# Mutational analysis of a nanobody designed against a bacterial winged helix DNA-binding domain-containing protein

The target is a bacterial winged helix DNA-binding domain-containing protein.

Target sequence: MPDLNKIIHQPARLKIMAMLNAMPIDADVDFVYLRDELKMTDGNLGSHLTKLEDANYLKQKKTFVGKKPRTYIRLTSKGRSHFETHVTLLKEILG

Starting nanobody, numbered sequentially along the chain: DVQLVESGGGLVQPGGSLRLSCAASESRIKYYAMAWYRQGPGEQRELVAVINSDGGTNYADSVKGRFTISRDNAKNMVYLLMSNLRPEDTAVYYCNRGLNGPWGQGTQVTVSS

The two are predicted to dock like this:
Amino acid sequence: MPDLNKIIHQPARLKIMAMLNAMPIDADVDFVYLRDELKMTDGNLGSHLTKLEDANYLKQKKTFVGKKPRTYIRLTSKGRSHFETHVTLLKEILG
Amino acid sequence: DVQLVESGGGLVQPGGSLRLSCAASESRIKYYAMAWYRQGPGEQRELVAVINSDGGTNYADSVKGRFTISRDNAKNMVYLLMSNLRPEDTAVYYCNRGLNGPWGQGTQVTVSS
Repeated sequence: MPDLNKIIHQPARLKIMAMLNAMPIDADVDFVYLRDELKMTDGNLGSHLTKLEDANYLKQKKTFVGKKPRTYIRLTSKGRSHFETHVTLLKEILG
Repeated sequence: DVQLVESGGGLVQPGGSLRLSCAASESRIKYYAMAWYRQGPGEQRELVAVINSDGGTNYADSVKGRFTISRDNAKNMVYLLMSNLRPEDTAVYYCNRGLNGPWGQGTQVTVSS
């Protein structure tokens, strides 16, 4: 039985990676959009994004739109490929 | 979509070796996990090996120690080196790019005495 990616195989992080993987390569995703779609709090989403960023699966870019701070999230190629591997192996387990 | 062309299959005796190749039509394969699958007669398609964009690999238990997946991103190629082949390795082998990507035509491997 193949080992599953322990960082990705967590309900919130799996959902985060799935949403980011559905975006085109190089697409930036708004933190607020991601939070609202996943129905998470700022703290909960932020904590999971930090764990994923520490693994180099995504990058966070902090900027401003007008005077308001905005955080954008982008999947790295490492994150994309590791998520795809994770789902491939998971499908093998589930038959 | 990236087009994938498998090649390198053939007829080989038990204990023999083959190297399968997967050619991609564009350089974007470096962003994706790449995998080899196989489908024997009357069987479901099964995962053989997967390789991440950074070179990490995973293998089905049935092929561990005998098969090696590799990639050459500069050439847009993925390979499967098969050693110590057995009759149960007889199958059509397919290369695939990530989740629900398109399937190639496959390449036949037949292991027979």

All structures and binding effects described here are predicted by computation, not measured in the laboratory.

## 1. Ala33 to Gln

The binder's Ala33, in CDR1, lies against target Ser81, Glu84 and Thr85, and its backbone hydrogen-bonds to Glu84. Mutating it to Gln decreases predicted affinity. No reliable pose emerges, perhaps because so close an approach to the target helix leaves little room for a longer side chain.

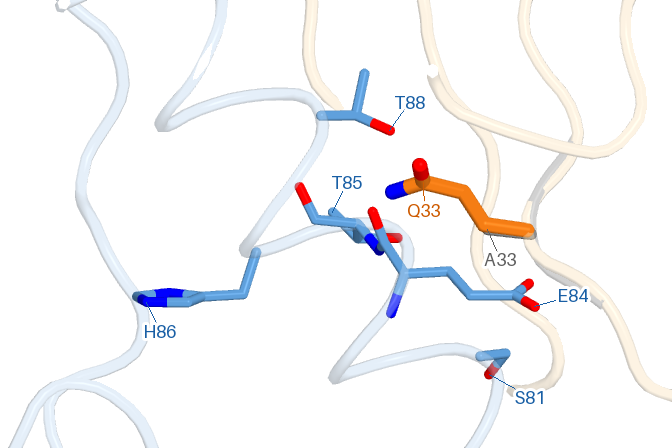
Ala33 to Gln, overlaid on the baseline pose near target Ser81, Glu84 and Thr85, with the old side chain gray, the new one orange and target residues blue. Dashes in these pictures mark polar contacts in a single prediction; a bond that most other predictions lack is treated as absent in the text.

## 2. Tyr32 to Ile and Ala33 to Thr

Ala33 becomes Thr, while its neighbor Tyr32, which contacts target Ile25, Arg80 and Glu84, becomes Ile. The pair is predicted to destabilize binding. The binder cannot be placed with confidence, and two adjacent β-branched residues may fit poorly here.

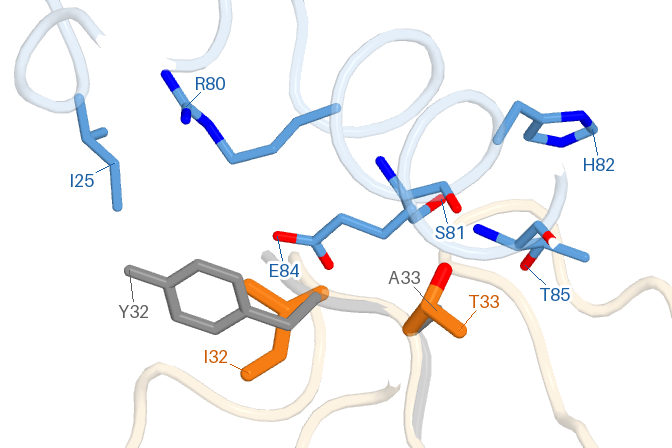
Tyr32 to Ile and Ala33 to Thr, overlaid on the baseline pose near target Ile25, Arg80 and Glu84.

## 3. Asn52 to Tyr and Asn100 to Trp

In CDR2, Asn52 touches target His82 and hydrogen-bonds to Thr85, whereas Asn100 in CDR3 only grazes target Lys91. Introducing Tyr and Trp, respectively, lowers computed affinity. The pose is uncertain. Losing the small hydrogen-bonding amide at 52 is a plausible cause, although the tryptophan may also contribute.

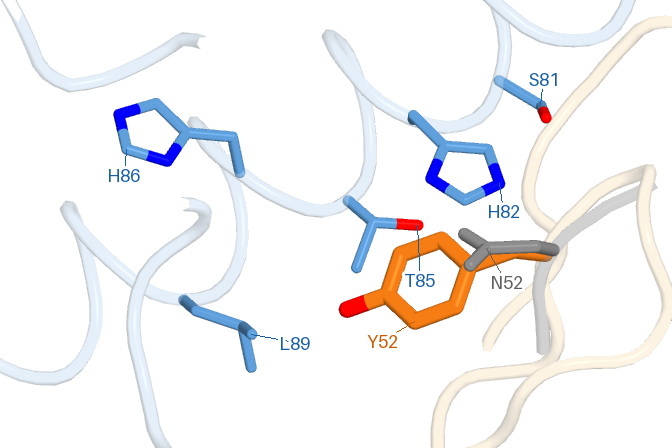
Asn52 to Tyr, overlaid on the baseline pose near target His82 and Thr85.

## 4. Tyr32 to His and Ser53 to Thr

Tyr32, lying against target Ile25, Arg80 and Glu84, becomes His, and Ser53 in CDR2, which hydrogen-bonds to target Ser81, becomes Thr. Modelled binding rises sharply, and this variant becomes the baseline.

His32 packs against Glu84 and hydrogen-bonds to it, while Ala33 loses its packing on that residue. Thr53 keeps the bonds to Ser81, packs against it, and adds hydrogen bonds to the backbone and side chain of target Ser77. Both residues appear well matched to this polar surface, but their contributions cannot be separated.

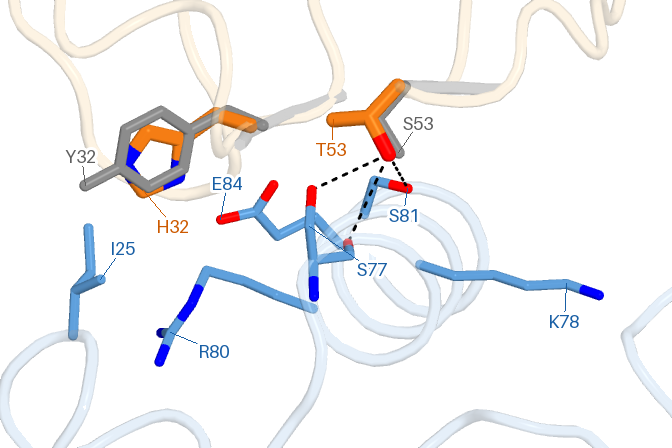
Tyr32 to His and Ser53 to Thr, with target Ser77, Ser81 and Glu84.

## 5. Thr53 to Ser and Asn58 to Asp

Thr53, bonded to target Ser77 and Ser81, reverts to Ser, and Asn58 in CDR2, which touches target Leu89, becomes Asp. This variant seems to bind far less strongly than the baseline in the prediction. No dependable pose results. The lost methyl group may have positioned the hydroxyl, or a charge beside leucine may be unfavorable.

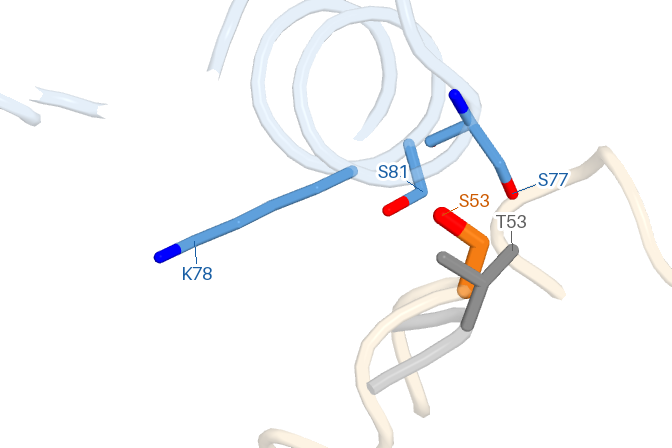
Thr53 to Ser, overlaid on the baseline pose near target Ser77, Lys78 and Ser81.

## 6. His32 to Gly and Leu99 to Tyr

His32 hydrogen-bonds to target Glu84, and Leu99 in CDR3 rests on target Glu84 and Val87. Changing them to Gly and Tyr, respectively, greatly decreases predicted affinity. The complex is poorly defined. Glycine cannot supply the side-chain bond, and tyrosine may be too bulky for the leucine's site.

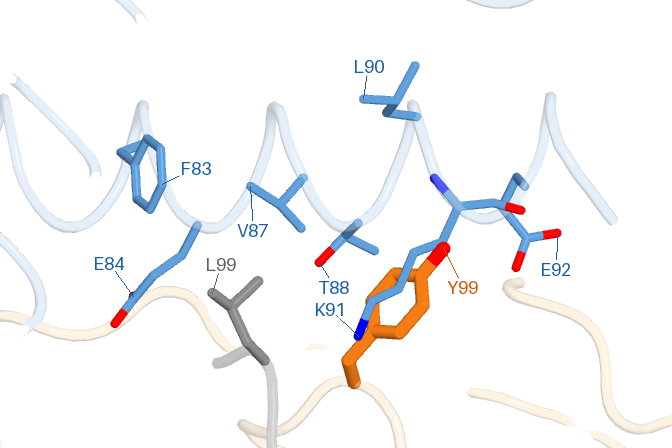
Leu99 to Tyr, overlaid on the baseline pose near target Glu84, Val87 and Thr88.

## 7. His32 to Tyr and Asp54 to Tyr

His32, the partner of target Glu84, returns to Tyr, and Asp54 in CDR2, which touches and hydrogen-bonds to target His82, also becomes Tyr. The computed effect is strongly destabilizing. The pose is again unresolved, possibly because two polar contacts are disturbed at once.

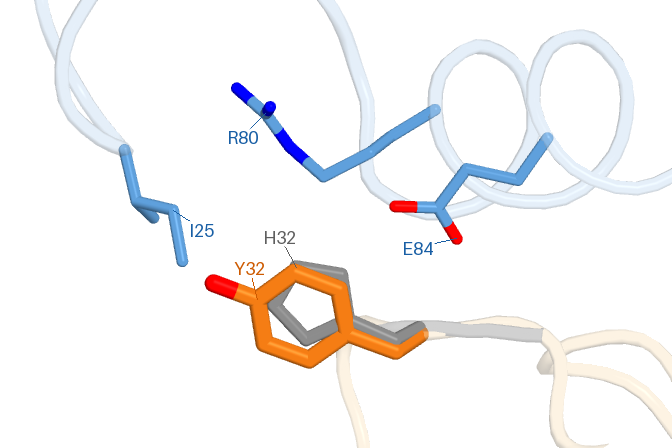
His32 to Tyr, overlaid on the baseline pose near target Ile25, Arg80 and Glu84.

## 8. Gly98 to Leu

Gly98 in CDR3 makes only marginal contact with target Glu84 and Thr88. Introducing Leu raises predicted affinity, and the mutation joins the baseline. The leucine packs against both residues, probably filling space that glycine leaves empty. The gain comes despite Thr53 losing its bond to the side chain of target Ser77.

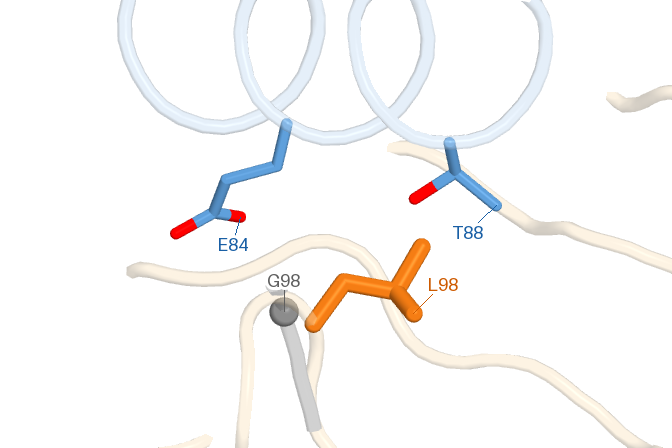
Gly98 to Leu, with target Glu84 and Thr88.

## 9. Asp54 to Gln

Asp54 now lies against target Lys78 and His82, retaining its hydrogen bond to the histidine. With Gln in its place, modelled binding drops steeply. No reliable pose is found. Glutamine can hydrogen-bond, but it is longer and lacks the negative charge that presumably suits the neighboring lysine.

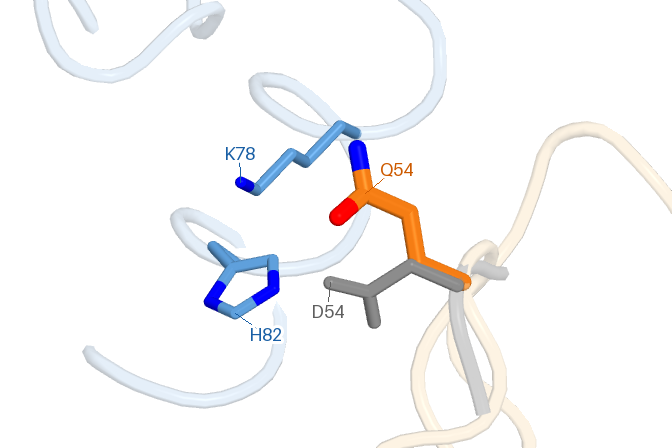
Asp54 to Gln, overlaid on the baseline pose near target Lys78 and His82.

## 10. Ala33 to Leu

Ala33, which touches target Ser81 and bonds through its backbone to Glu84, becomes Leu. The variant is expected to bind much less strongly than the baseline. Its placement is uncertain, as with Gln and Thr here. Since polar and nonpolar replacements both fare poorly, size is the likelier obstacle.

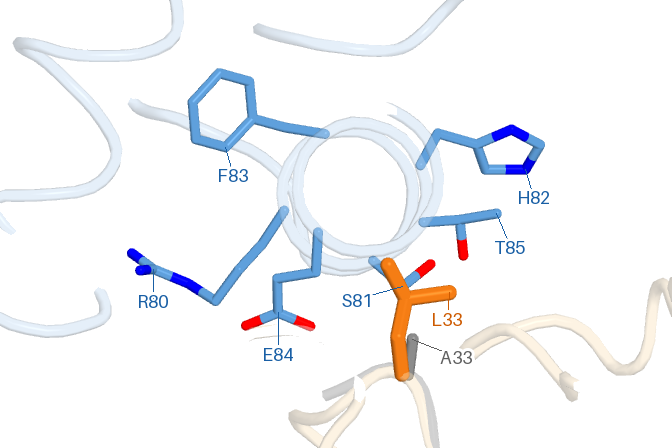
Ala33 to Leu, overlaid on the baseline pose near target Ser81, Glu84 and Thr85.

## 11. Asp54 to Trp

Asp54, in contact with target Lys78 and His82, is mutated to Trp. The change markedly decreases computed affinity. No convincing pose forms, suggesting that a large aromatic surface cannot substitute for the carboxylate.

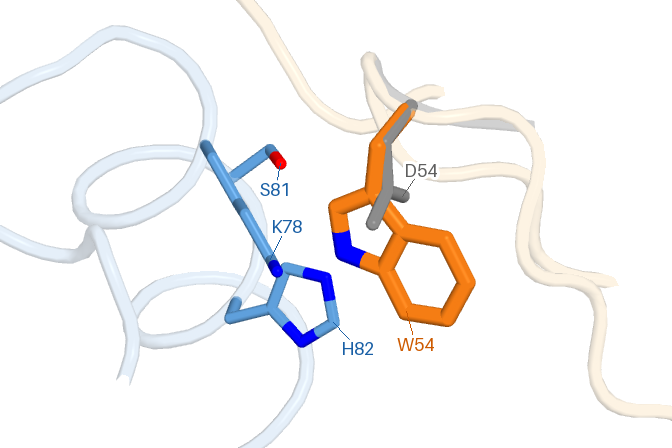
Asp54 to Trp, overlaid on the baseline pose near target Lys78, Ser81 and His82.

## 12. Ala33 to Gly and Thr53 to Tyr

Ala33, resting on target Ser81, becomes Gly, and Thr53, bonded to Ser81 and the backbone of target Ser77, becomes Tyr. Together they are predicted to be strongly destabilizing.

Gly33 keeps the backbone bond to target Glu84, but neither it nor Asn52 now packs on Ser81. Tyr53 lies against target Ser77 and Lys78 and retains only its backbone bond to Ser81. The loss probably reflects this loosened hold around Ser81, to which both mutations may contribute.

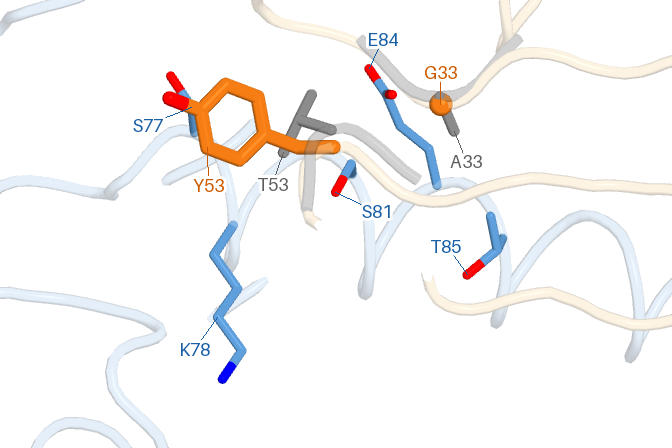
Ala33 to Gly and Thr53 to Tyr, with target Ser77, Lys78, Ser81 and Glu84.

## 13. Asn58 to Lys and Leu99 to Val

Asn58 only brushes target Thr85 and Leu89, while Leu99 covers target Glu84, Val87 and Thr88. Introducing Lys and Val, respectively, lowers predicted affinity.

Lys58 packs on Thr85 and Leu89 and hydrogen-bonds to the backbone of target Asp3, and Thr53 regains its bond to the side chain of target Ser77. Val99, however, reaches only Glu84. Its lost packing may outweigh the new contacts.

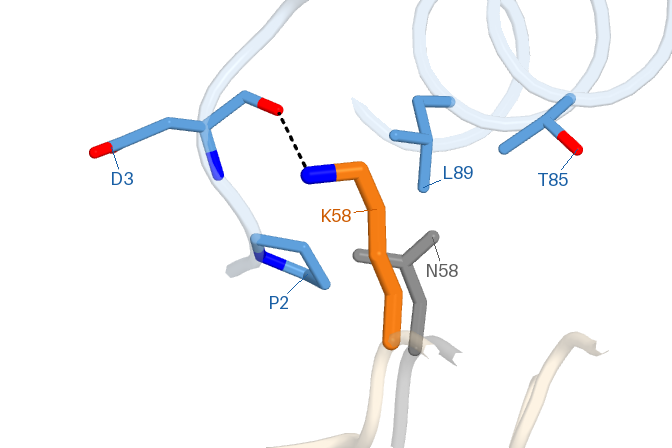
Asn58 to Lys, with target Pro2, Asp3, Thr85 and Leu89.

## 14. Thr53 to Ile

Thr53, whose hydroxyl bonds to target Ser81 and the backbone of Ser77, becomes Ile. Modelled binding drops.

Ile53 packs on target Ser77, Lys78 and Ser81 but keeps only the backbone bond to Ser81. Asn52 gains a bond to Ser81, and Asp54 loses its packing on Lys78. Because isoleucine is also β-branched, this single mutation suggests that the hydroxyl itself matters.

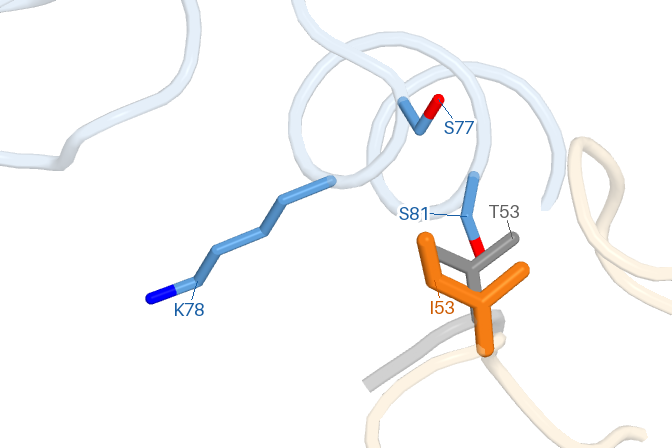
Thr53 to Ile, with target Ser77, Lys78 and Ser81.

## 15. Val50 to His

Val50 in CDR2, which sits against target Thr85, becomes His. The predictions suggest that this variant binds far less strongly than the baseline. They give no trustworthy pose, and the larger, polar ring may not fit where valine meets the helix.

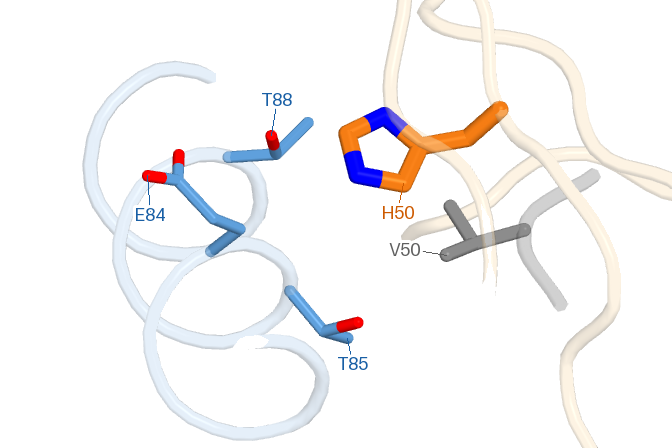
Val50 to His, overlaid on the baseline pose near target Glu84, Thr85 and Thr88.

## 16. Gly56 to Asp and Asn58 to Tyr

In CDR2, Gly56 has no persistent target contact, and Asn58 scarcely reaches target Thr85 and Leu89. Mutating them to Asp and Tyr, respectively, increases predicted affinity, and both enter the baseline.

Asp56 packs against target His82, while Tyr58 lies on target Pro2 and Leu89, a nonpolar pair suited to an aromatic ring. The gain probably comes from extending the interface, though neither mutation is assessed alone.

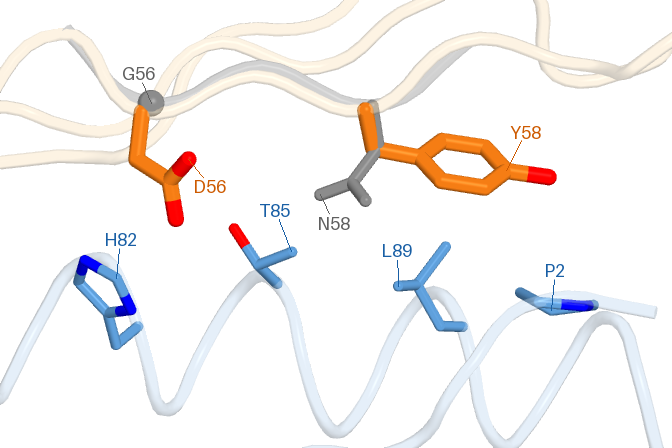
Gly56 to Asp and Asn58 to Tyr, with target Pro2, His82 and Leu89.

## 17. Asp56 to Glu and Leu99 to Glu

Asp56 touches target His82, and Leu99 packs on target Glu84 and Val87. Changing both to Glu is computed to destabilize binding. Glu56 keeps the His82 contact, while Glu99 trades the leucine's packing for a salt bridge with target Lys91. That ion pair may not repay the lost packing and the added charge near Glu84.

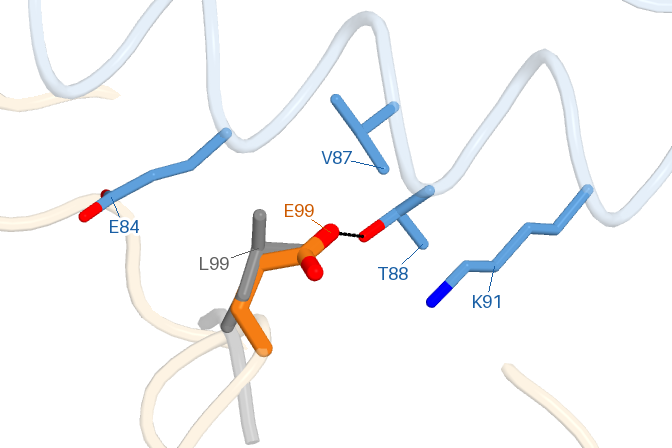
Leu99 to Glu, with target Glu84, Val87, Thr88 and Lys91.

## 18. Asp54 to Ala

Asp54 still contacts target Lys78 and hydrogen-bonds to His82. Introducing Ala greatly lowers predicted affinity. The pose is unresolved even with this small residue, so bulk alone cannot explain the earlier losses at 54. The missing carboxylate is the likely common cause.

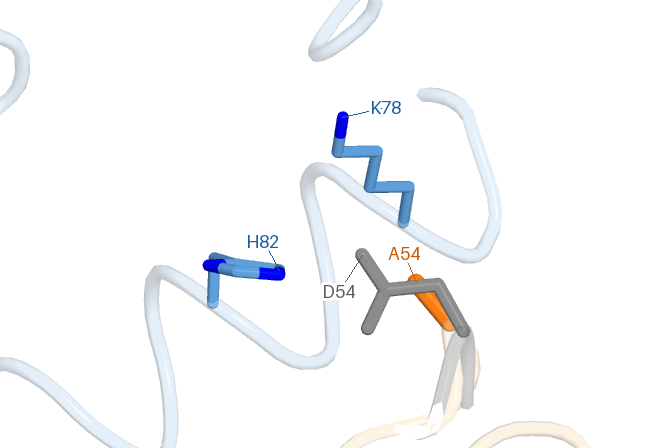
Asp54 to Ala, overlaid on the baseline pose near target Lys78 and His82.

## The final design and the target's preferences

The best design is variant 16, which carries Tyr32 to His, Ser53 to Thr, Gly56 to Asp, Asn58 to Tyr and Gly98 to Leu. It is predicted to bind far better than the starting nanobody, with a confidently modelled interface.

Final sequence: DVQLVESGGGLVQPGGSLRLSCAASESRIKYHAMAWYRQGPGEQRELVAVINTDGDTYYADSVKGRFTISRDNAKNMVYLLMSNLRPEDTAVYYCNRLLNGPWGQGTQVTVSS

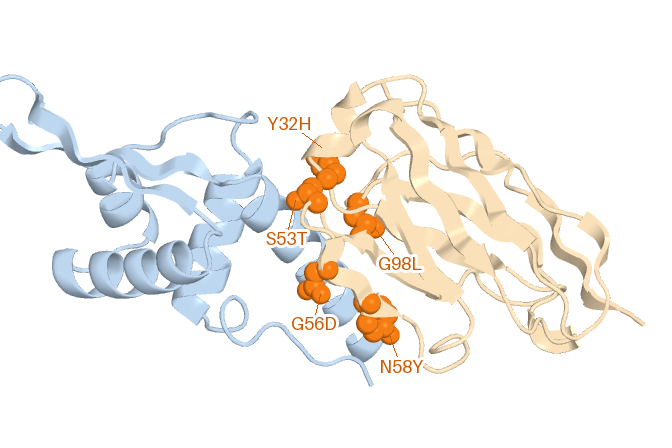
The final complex, with the target pale blue, the binder pale orange and the side chains that differ from the start as orange spheres.

The predictions favor a binder that follows the target's helical surface from Ser77 to Glu92. At the polar end, they favor compact hydrogen-bonding residues: binder Thr53 against target Ser77 and Ser81, Asp54 against Lys78 and His82, Asn52 against Thr85, and His32 against Glu84. Single mutations support Thr53 and Asp54 most directly. Where the binder approaches target Ser81 and Thr85 closely, they favor the small nonpolar Ala33 and Val50.

Farther along, nonpolar packing is preferred, with binder Leu98 on target Thr88, Leu99 on Glu84 and Val87, and Tyr58 on Pro2 and Leu89. Binder Asp56 adds contact with target His82, while the unmutated Tyr31 and framework Leu47 cover target Ile25 and Thr88 with Glu92, respectively.

The predictions disfavor enlarging Ala33 or Val50, removing the hydroxyl at 53 and replacing Asp54. Replacing Leu99 also accompanies losses, although only in paired mutations. Added side chains are favored where the binder previously makes little contact, provided the established hydrogen bonds and packing largely survive.